# An antibody Fv against an Anopheles eL8-family protein

The binder covered a patch of helices and an adjoining loop on the ribosomal protein eL8/eL30/eS12/Gadd45 domain-containing protein from Anopheles. This surface mixed arginines and neutral polar groups with a small nonpolar area. Nothing here was measured: the structures were predicted, and every binding outcome was inferred from them.

Target sequence: MTEEVNPKAYPLADQALTSKIMTLIQQAVNYKQLRRGANEATKTLNRGLSEFIVMAADAEPIEIILHLPLLCEDKNVPYVFVRSKQALGRACGVSRPIVACSVTIDEGSQLKSQIVSIQQEIERLLV

Starting design: VH: QVQLQQSGAELMKPGASVKISCKATGYTFKDYIMEWVKQRPGHGLEWIGEILPSEDLIHYNEKFKGKATFTADKSSNTAYMQLSSLTSEDSAVYYCARDNFPEIEGIDYWGQGTSVTVSS VL: DIKMTQSPSSMYASLGERVTITCKASQDIDGYLNWFQQKPGKSPKTLIYRASNLLDGVPSRFSGSGSGQDYSLTISSLEYEDMGIYYCLQNEEIPFTFGSGTKLEIK

Computed backbone of the complex, before any changes:
Amino acid sequence: MTEEVNPKAYPLADQALTSKIMTLIQQAVNYKQLRRGANEATKTLNRGLSEFIVMAADAEPIEIILHLPLLCEDKNVPYVFVRSKQALGRACGVSRPIVACSVTIDEGSQLKSQIVSIQQEIERLLV
Amino acid sequence: QVQLQQSGAELMKPGASVKISCKATGYTFKDYIMEWVKQRPGHGLEWIGEILPSEDLIHYNEKFKGKATFTADKSSNTAYMQLSSLTSEDSAVYYCARDNFPEIEGIDYWGQGTSVTVSS
Amino acid sequence: DIKMTQSPSSMYASLGERVTITCKASQDIDGYLNWFQQKPGKSPKTLIYRASNLLDGVPSRFSGSGSGQDYSLTISSLEYEDMGIYYCLQNEEIPFTFGSGTKLEIK
């Protein structure tokens, strides 16, 4: 059942949104608009370079990434959880699990419409 | 048992396209990554890219963008690689290989290889 | 791209000898290194994943070690069937990259 997710992993993307997010992350790697890792995600937020943040609900312990929702709220950056750190790692182009990543700002990006669409979907989850 | 069965050898003319198949048995095809690897004498092994069918995740080595295209048919448990605009540089043995990223984070099984020869 | 420098490119060794093959990555790959064996006319066969873990069915005379940028494959006592070409692969980040191979021959 879908009830096995850590309740602190809020908001959690459903399957359809997760697929859109993973596809965008994969493309963002190719366009060099992706920073992977919790430390790199934190850096992009502090520098005002993040379009949105993706985190893994199965991070263990989840507390290692829970500063990110707070920082995102402070910086007015959308954020969302997906279920699997292993799938997130692979979308980010690495074999290791990734517990957090940042899709970064690039003016004139060909990904702009997809980024905006995902941001809007995330904002609807945060209501 | 995990098995990866590739399509047979191909003799092709320059400028043509070829589609190599890799049929998987013995595991849940859609949940494992399929890697594609090129081997030419004198050039060793080169990673072409990968596909994860369940997430439609595809990565290409930049060197092979525009040359290789990956698809997967989940109903037949078959991965495909198409090579376009063939030249003599594309003459090689091509492998599919399963990446067991959920458990070992690495390649555990290889296909038998498909030889592609591009003649004048 | 992460470059993998594999050495030696070829070597001769005697039966029963300890053989060591090395791979050096151009940056830290955190143990995401694989070793493969390829016999003439055959597809590669995985020996080692994650630097030091033997895949099931691989003889225990094979071992892997290393961390950071420096990795080794060791055959503790060479057997005739160990002849072939050995490759390393880093799979820490895309594009994944292979070493150039080590041809192992028995004198």
């Amino acid at each position: 059942m879908t009830e096995e997710v850590n309740p602190k992993a809020y908001p959690l993307a459903d399957q359809a949104l997760t697929s859109k997010i993973m596809t965008l992350i994969q493309q963002a790697v190719n366009y060099k608009q992706l920073r992977r890792g919790a430390n790199e995600a934190t850096k992009t937020l502090n520098r005002g370079l993040s379009e949105f943040i993706v985190m893994a609900a199965d991070a263990e312990p989840i507390e290692i990434i829970l500063h990110l929702p707070l920082l995102c709220e402070d910086k007015n950056v959308p954020y969302v959880f997906v279920r699997s750190k292993q799938a997130l790692g692979r979308a980010c182009g690495v074999s290791r699990p990734i517990v957090a990543c940042s899709v970064t700002i690039d003016e004139g990006s060909q990904l702009k419409s997809q980024i905006v669409s995902i941001q809007q979907e995330i904002e609807r989850l945060l209501v | 048992q995990v098995q990866l069965q590739q399509s047979g050898a191909e003799l092709m003319k320059p400028g043509a396209s070829v589609k190599i198949s890799c049929k998987a048995t013995g595991y849940t095809f859609k949940d494992y990554i399929m890697e594609w690897v090129k081997q030419r004498p004198g050039h060793g092994l080169e990673w072409i890219g990968e596909i994860l069918p369940s997430e439609d995740l595809i990565h290409y080595n930049e060197k092979f963008k525009g040359k290789a295209t990956f698809t997967a048919d989940k109903s037949s448990n078959t991965a495909y690689m198409q090579l376009s605009s063939l030249t003599s540089e594309d003459s090689a043995v091509y492998y599919c290989a399963r990446d067991n990223f959920p458990e070992i984070e690495g390649i555990d099984y290889w296909g038998q290889g498909t030889s592609v020869t591009v003649s004048s | 791209d992460i470059k993998m420098t594999q050495s030696p490119s070829s070597m001769y060794a005697s039966l029963g000898e300890r053989v060591t093959i090395t791979c050096k990555a151009s940056q830290d790959i955190d143990g995401y290194l694989n070793w493969f064996q390829q016999k003439p006319g055959k597809s590669p066969k995985t020996l080692i994943y994650r630097a030091s873990n033997l895949l099931d069915g691989v003889p225990s005379r094979f071992s892997g070690s290393g961390s950071g940028q420096d990795y080794s494959l060791t055959i503790s006592s060479l057997e005739y069937e160990d002849m072939g070409i050995y490759y390393c692969l880093q799979n820490e980040e895309i594009p994944f990259t292979f070493g150039s191979g080590t041809k192992l021959e028995i004198k």

Numbering runs sequentially along each chain, not by an antibody scheme. Binder residues are marked VH or VL, and unmarked residues belong to the target.

At the start, helical Arg90 formed salt bridges with VH Glu35, VH Glu50 and VH Asp99, flanked by VH Ile33 and VL Phe96. CDR-H2 lay over Met22, Gln26 and Ala91, while VL met the loop from Gly93 to Arg96.

## The target loop and its surroundings

The first variant combined VH Glu105Ser with VL Tyr32Thr. The glutamate had grazed Gln86 and the loop, while the tyrosine rested against Ser95 and Arg96. Given these edits, the model expected greatly diminished binding relative to the start. No reliable pose emerged. Losing the broad aromatic surface may have mattered, but the edits' effects could not be separated.

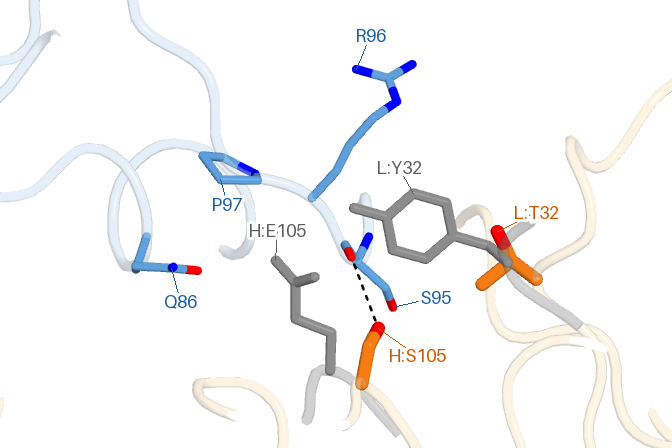
VL Tyr32Thr and VH Glu105Ser near Gln86, Ser95, Arg96 and Pro97, with old side chains gray, new ones orange and target residues blue. Each close-up shows one of several predicted models, with close polar atoms joined by dashes; the text follows the consensus of the predictions, so the two can differ.

VH Ile58Gly came with VL Glu92Leu. The isoleucine's backbone had hydrogen-bonded to Gln26, and the glutamate had paired backbones with Ser95 and formed a salt bridge with Arg96. In our computational screen, the pair was predicted to weaken binding sharply. The binder could not be placed with confidence. Leucine cannot balance an arginine's charge and glycine loosens a backbone, so either could have contributed.

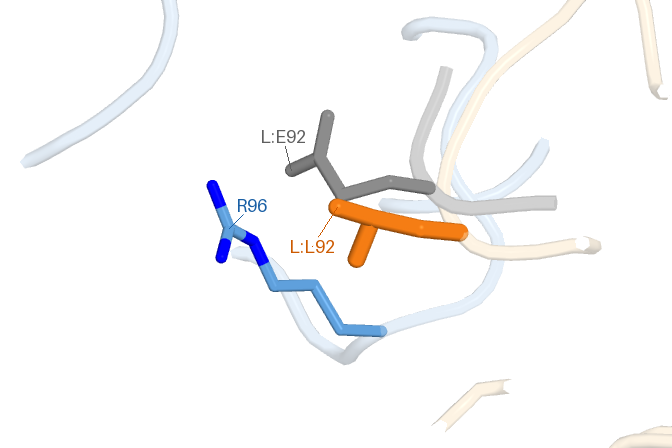
VL Glu92Leu beside Arg96.

VH Glu105Gln alone changed the CDR-H3 glutamate that skimmed Gln86, Ser95, Arg96 and Pro97. Per the model, it probably enhanced recognition of the target greatly, and it was carried forward. The glutamine only brushed Gln86 and Ser95, but VH Asp56 gained contact with Ser19 and a backbone hydrogen bond to Gln26. A neutral amide may have been easier to shield from water than a carboxylate with no firm partner.

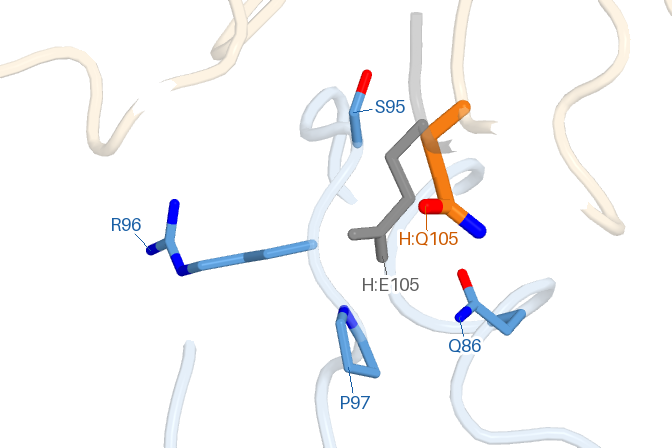
VH Glu105Gln with Gln86, Ser95, Arg96 and Pro97.

VH Asp99Gly and VL Asn91His replaced a salt-bridge partner of Arg90 and a residue with a backbone hydrogen bond to Ser95. The predicted binding verdict was that the pair worsened the best design so far. The histidine kept the backbone bond, but the glycine made no lasting contact. VL Phe96 also came off Arg90, and VH Asp56 lost its packing against Ser19. A disrupted arginine pocket was a plausible cause.

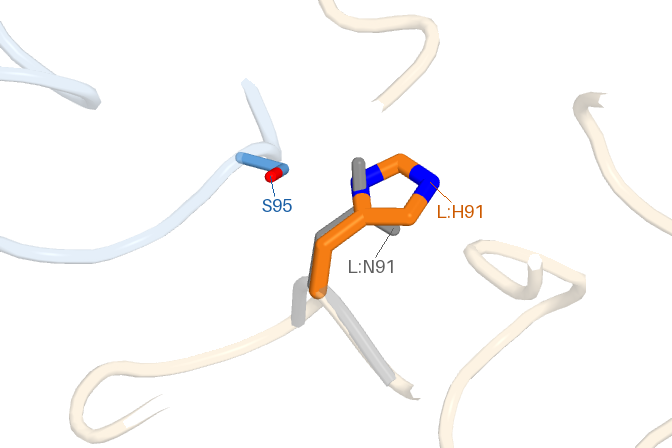
VL Asn91His beside Ser95.

VL Ile94Phe enlarged a CDR-L3 residue that sat against Gly93 and hydrogen-bonded with it backbone to backbone. Relative to the best design so far, the edit was computed as likely detrimental to binding. The ring lay against Arg90 and Gly93, and VH Glu50 and VH His59 gained contacts with Arg90. However, the Gly93 bond disappeared, as did the hold of VH Asp56 on Ser19 and Gln26. The extra bulk probably pushed the backbones apart.

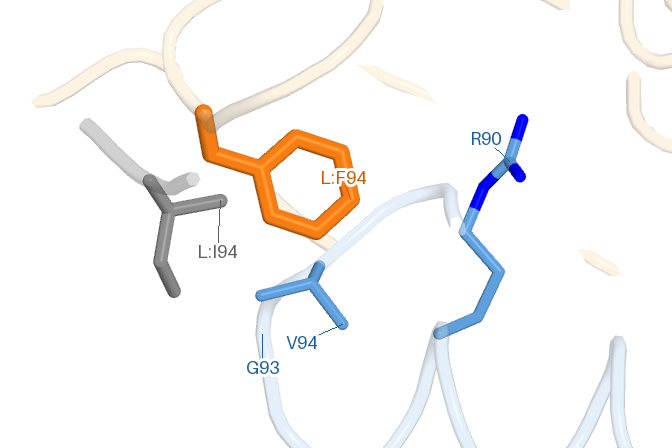
VL Ile94Phe with Arg90, Gly93 and Val94.

## CDR-H2 and the helices

VH Glu55Val replaced a residue with no persistent target contact. With this edit, the model expected improved binding, and it joined VH Glu105Gln. The valine settled against Thr18 and Ser19, with a backbone hydrogen bond to the latter, while VH Asp56 gave up its bonds to Ser19 and Gln26. VH Phe101 reached Ala87, and VH His59 and VH Gln105 bonded to the backbones of Arg90 and Ser95, respectively. A compact nonpolar group apparently suited this helix better than a long acid.

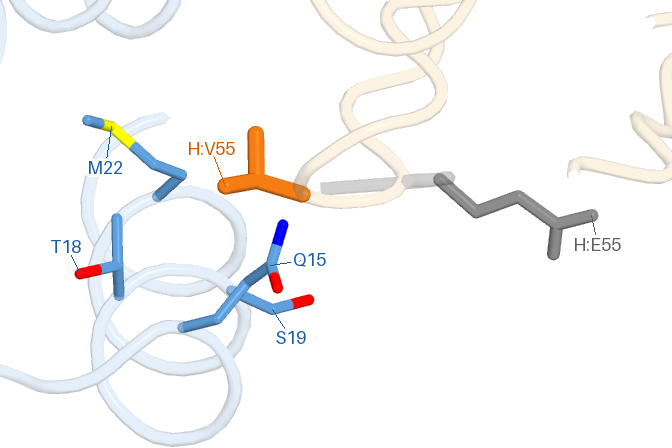
VH Glu55Val near Gln15, Thr18, Ser19 and Met22, with the old binder laid onto the new pose.

VH His59Phe was paired with VL Tyr32Asn. The histidine had touched Gln26 and Arg90 and hydrogen-bonded to the Arg90 backbone, while the tyrosine covered Ser95 and Arg96. Our screen predicted much weaker binding, and it found no dependable pose. Phenylalanine lacks histidine's hydrogen-bonding nitrogens and asparagine lacks tyrosine's ring, so both edits were suspects.

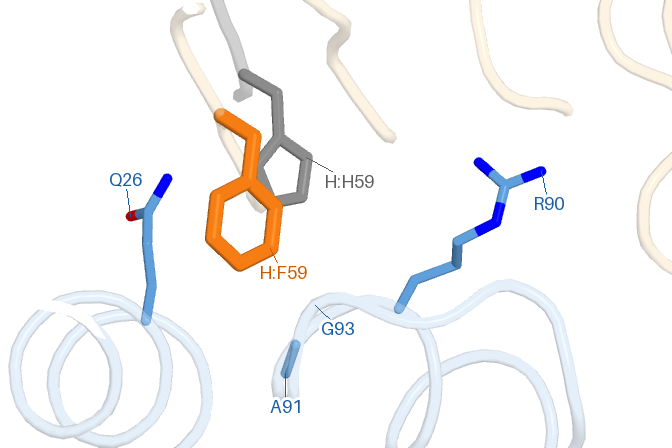
VH His59Phe among Gln26, Arg90, Ala91 and Gly93.

VH Glu50Gln neutralized a side chain that lay along Arg90 and formed a salt bridge with it. According to the model, this probably impaired recognition severely. No convincing complex formed. Since glutamine is nearly the same shape as glutamate, the charge itself seemed necessary here.

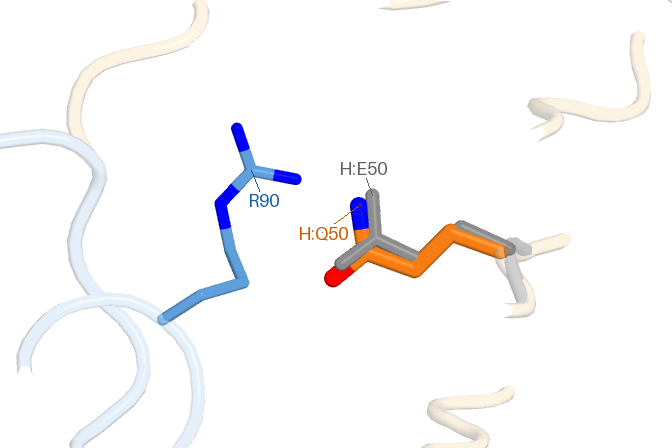
VH Glu50Gln beside Arg90, with the variant laid onto the earlier design's pose.

## The rim of the interface

VH Pro102Ile and VL Glu93Met changed residues in glancing contact, the proline with Gln86 and the glutamate with Gly93 and Val94. The computed verdict was improved binding, and both edits were kept. The new side chains touched the same residues just as lightly, and VH Gln105 lost its bond to Ser95. The contacts did not explain the gain, and neither edit could be credited alone.

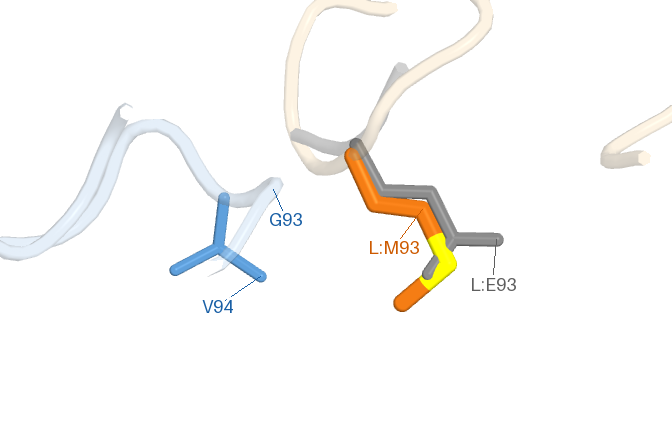
VL Glu93Met near Gly93 and Val94.

VH His59Asn came with VH Phe101His. The old histidine had contacted Gln26 and Arg90, and the phenylalanine Gln86 and Ala87. Against the best design so far, the pair was predicted to be roughly neutral for binding and was not adopted. The asparagine preserved the bond to the Arg90 backbone and added one to Gln26, while the new histidine rested on Gln86 only. Polar bonding may have offset the lost packing.

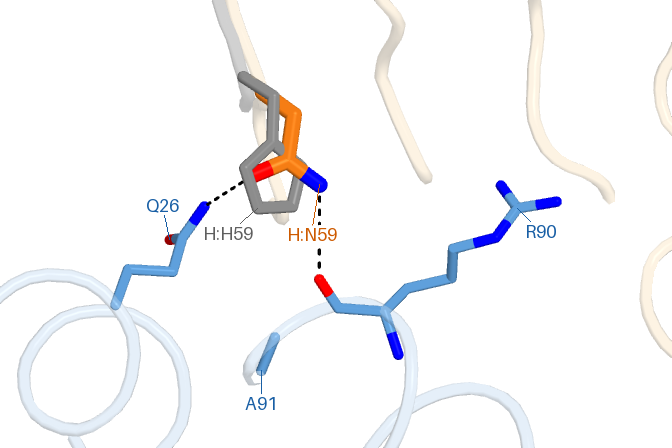
VH His59Asn with Gln26, Arg90 and Ala91.

VH Asp56Asn removed the charge from a residue that now only grazed Ser19. Given this edit, the model expected essentially unaltered binding, so the aspartate stayed. The asparagine was equally peripheral, suggesting that charge mattered little there.

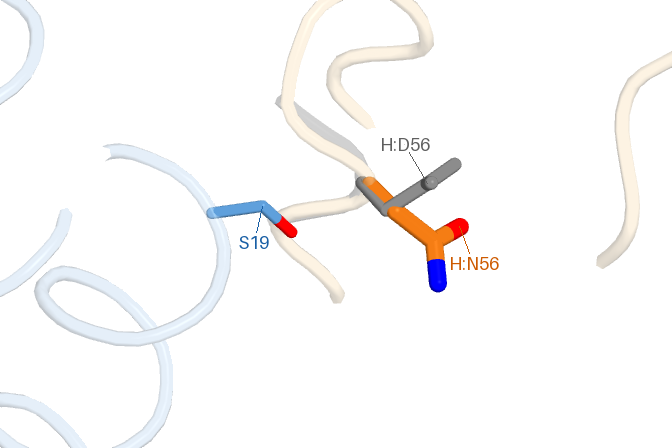
VH Asp56Asn beside Ser19.

VH Ser54Ala and VH Leu57Glu both altered CDR-H2. The serine had made a backbone hydrogen bond to Gln15, and the leucine nestled among Met22, Arg90 and Ala91. In the screen, they were predicted to weaken binding greatly. The binder took a different pose, with the alanine near Glu60 and Pro61, and the glutamate against Gly37 and Ile98, bonding to the backbones of Ala38 and Val99. A charge was probably unwelcome in the leucine's largely nonpolar site, though that edit was not isolated.

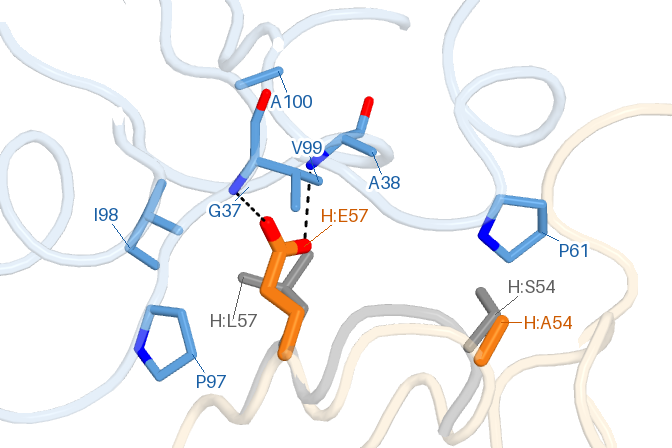
VH Leu57Glu and VH Ser54Ala near Gly37, Ala38, Pro61, Ile98 and Val99, with the old binder laid onto the new pose.

## Around Arg90 and Ser95

VH Ile33Thr shortened the CDR-H1 side chain that leaned on Arg90. Per the model, it probably impaired recognition. The threonine hydrogen-bonded to Arg90, and VH Phe101 shifted from Ala87 onto that arginine. With acids already around Arg90, another polar partner was apparently worth less than a nonpolar wall.

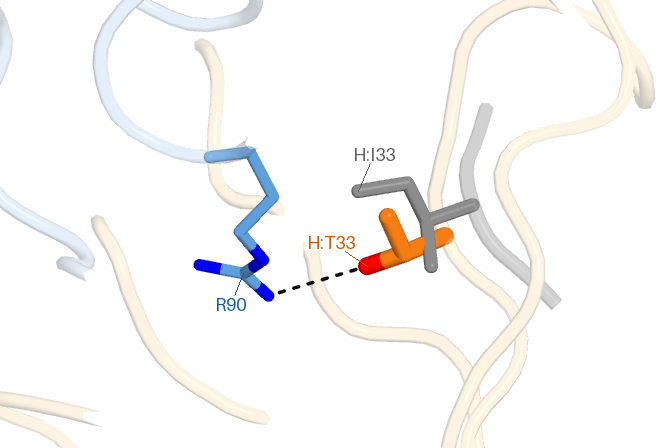
VH Ile33Thr beside Arg90.

VL Asn91Val changed the CDR-L3 residue whose backbone bonded to Ser95. The modelled verdict was that binding held about steady, and the asparagine was retained. Valine made the same bond, as histidine had, which suggested that this contact depended little on the side chain.

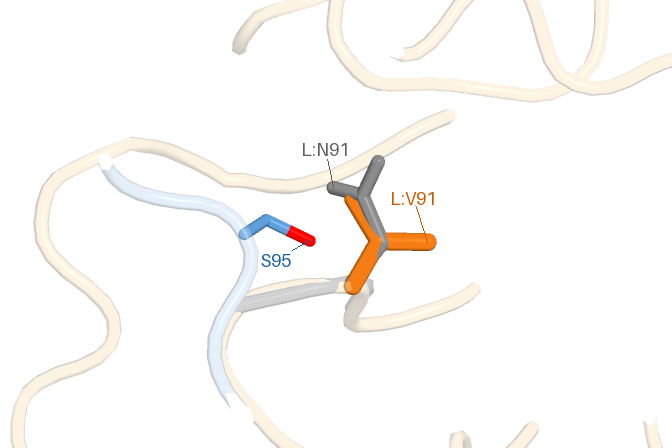
VL Asn91Val beside Ser95.

VH Ile33Asp put an acid in place of the isoleucine flanking Arg90. Compared with the best design so far, it was predicted to be highly detrimental to binding. No trustworthy pose resulted. Like threonine, aspartate took away nonpolar surface, and it may also have repelled the acids already gathered there.

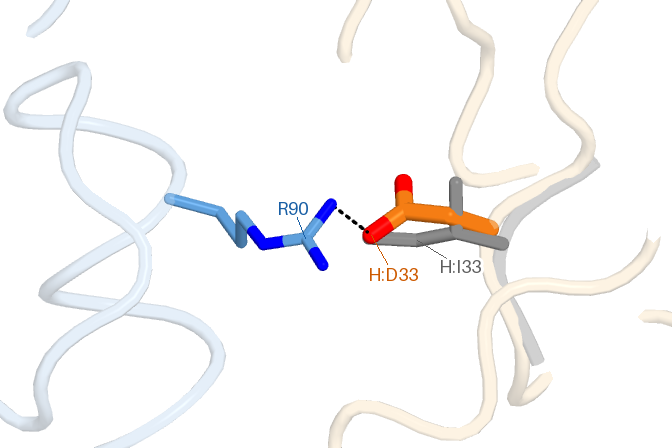
VH Ile33Asp beside Arg90.

VL Tyr32Asp replaced the CDR-L1 ring lying over Ser95 and Arg96. Given this edit, the model expected greatly diminished binding. The aspartate found no stable contact despite the nearby arginine, although VH His59 gained a hydrogen bond to Gln26. Loss of the ring's packing was the likely cause, consistent with both earlier variants that removed it.

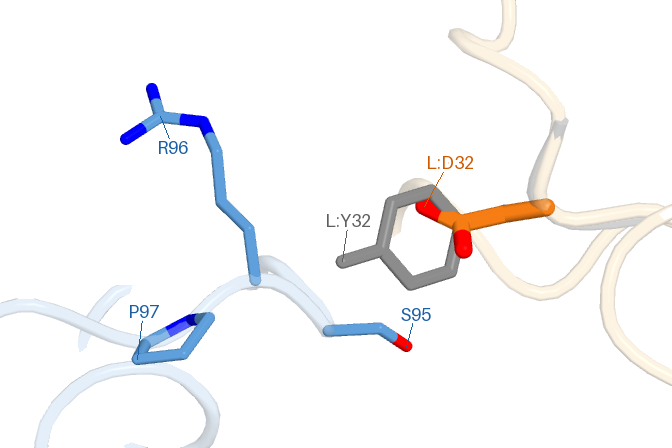
VL Tyr32Asp near Ser95, Arg96 and Pro97.

## The whole interface

The best design overall carried VH Glu55Val, VH Pro102Ile, VH Glu105Gln and VL Glu93Met. It was predicted to bind far better than the start, with a confidently modelled interface.

Final design: VH: QVQLQQSGAELMKPGASVKISCKATGYTFKDYIMEWVKQRPGHGLEWIGEILPSVDLIHYNEKFKGKATFTADKSSNTAYMQLSSLTSEDSAVYYCARDNFIEIQGIDYWGQGTSVTVSS VL: DIKMTQSPSSMYASLGERVTITCKASQDIDGYLNWFQQKPGKSPKTLIYRASNLLDGVPSRFSGSGSGQDYSLTISSLEYEDMGIYYCLQNEMIPFTFGSGTKLEIK

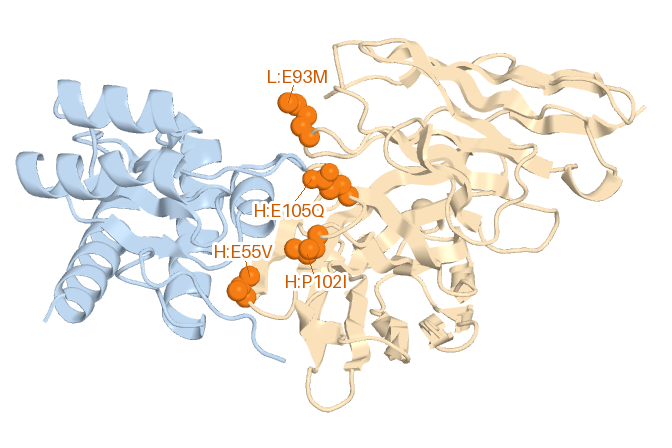
The final complex, with the target pale blue, the binder pale orange and side chains differing from the start as orange spheres.

The predictions favored enclosing Arg90 with acids at VH 35, 50 and 99 and nonpolar walls at VH 33 and VL 96. Single edits supported this for VH Glu50 and VH Ile33, whereas VH Glu35 and VL Phe96 were never varied. Along the target loop, they favored tyrosine at VL 32, isoleucine over a bulkier ring at VL 94, and probably an acid at VL 92. Over the helices, they favored a small nonpolar residue at VH 55 and, on evidence from paired edits, leucine at VH 57 and a hydrogen-bonding side chain at VH 59. Glutamine was preferred to glutamate at VH 105, while VH 56 and VL 91 tolerated change.

The changes to avoid, by these predictions, were neutralizing an acid in the Arg90 pocket and trading a well-packed side chain for a polar or acidic one, even next to an arginine.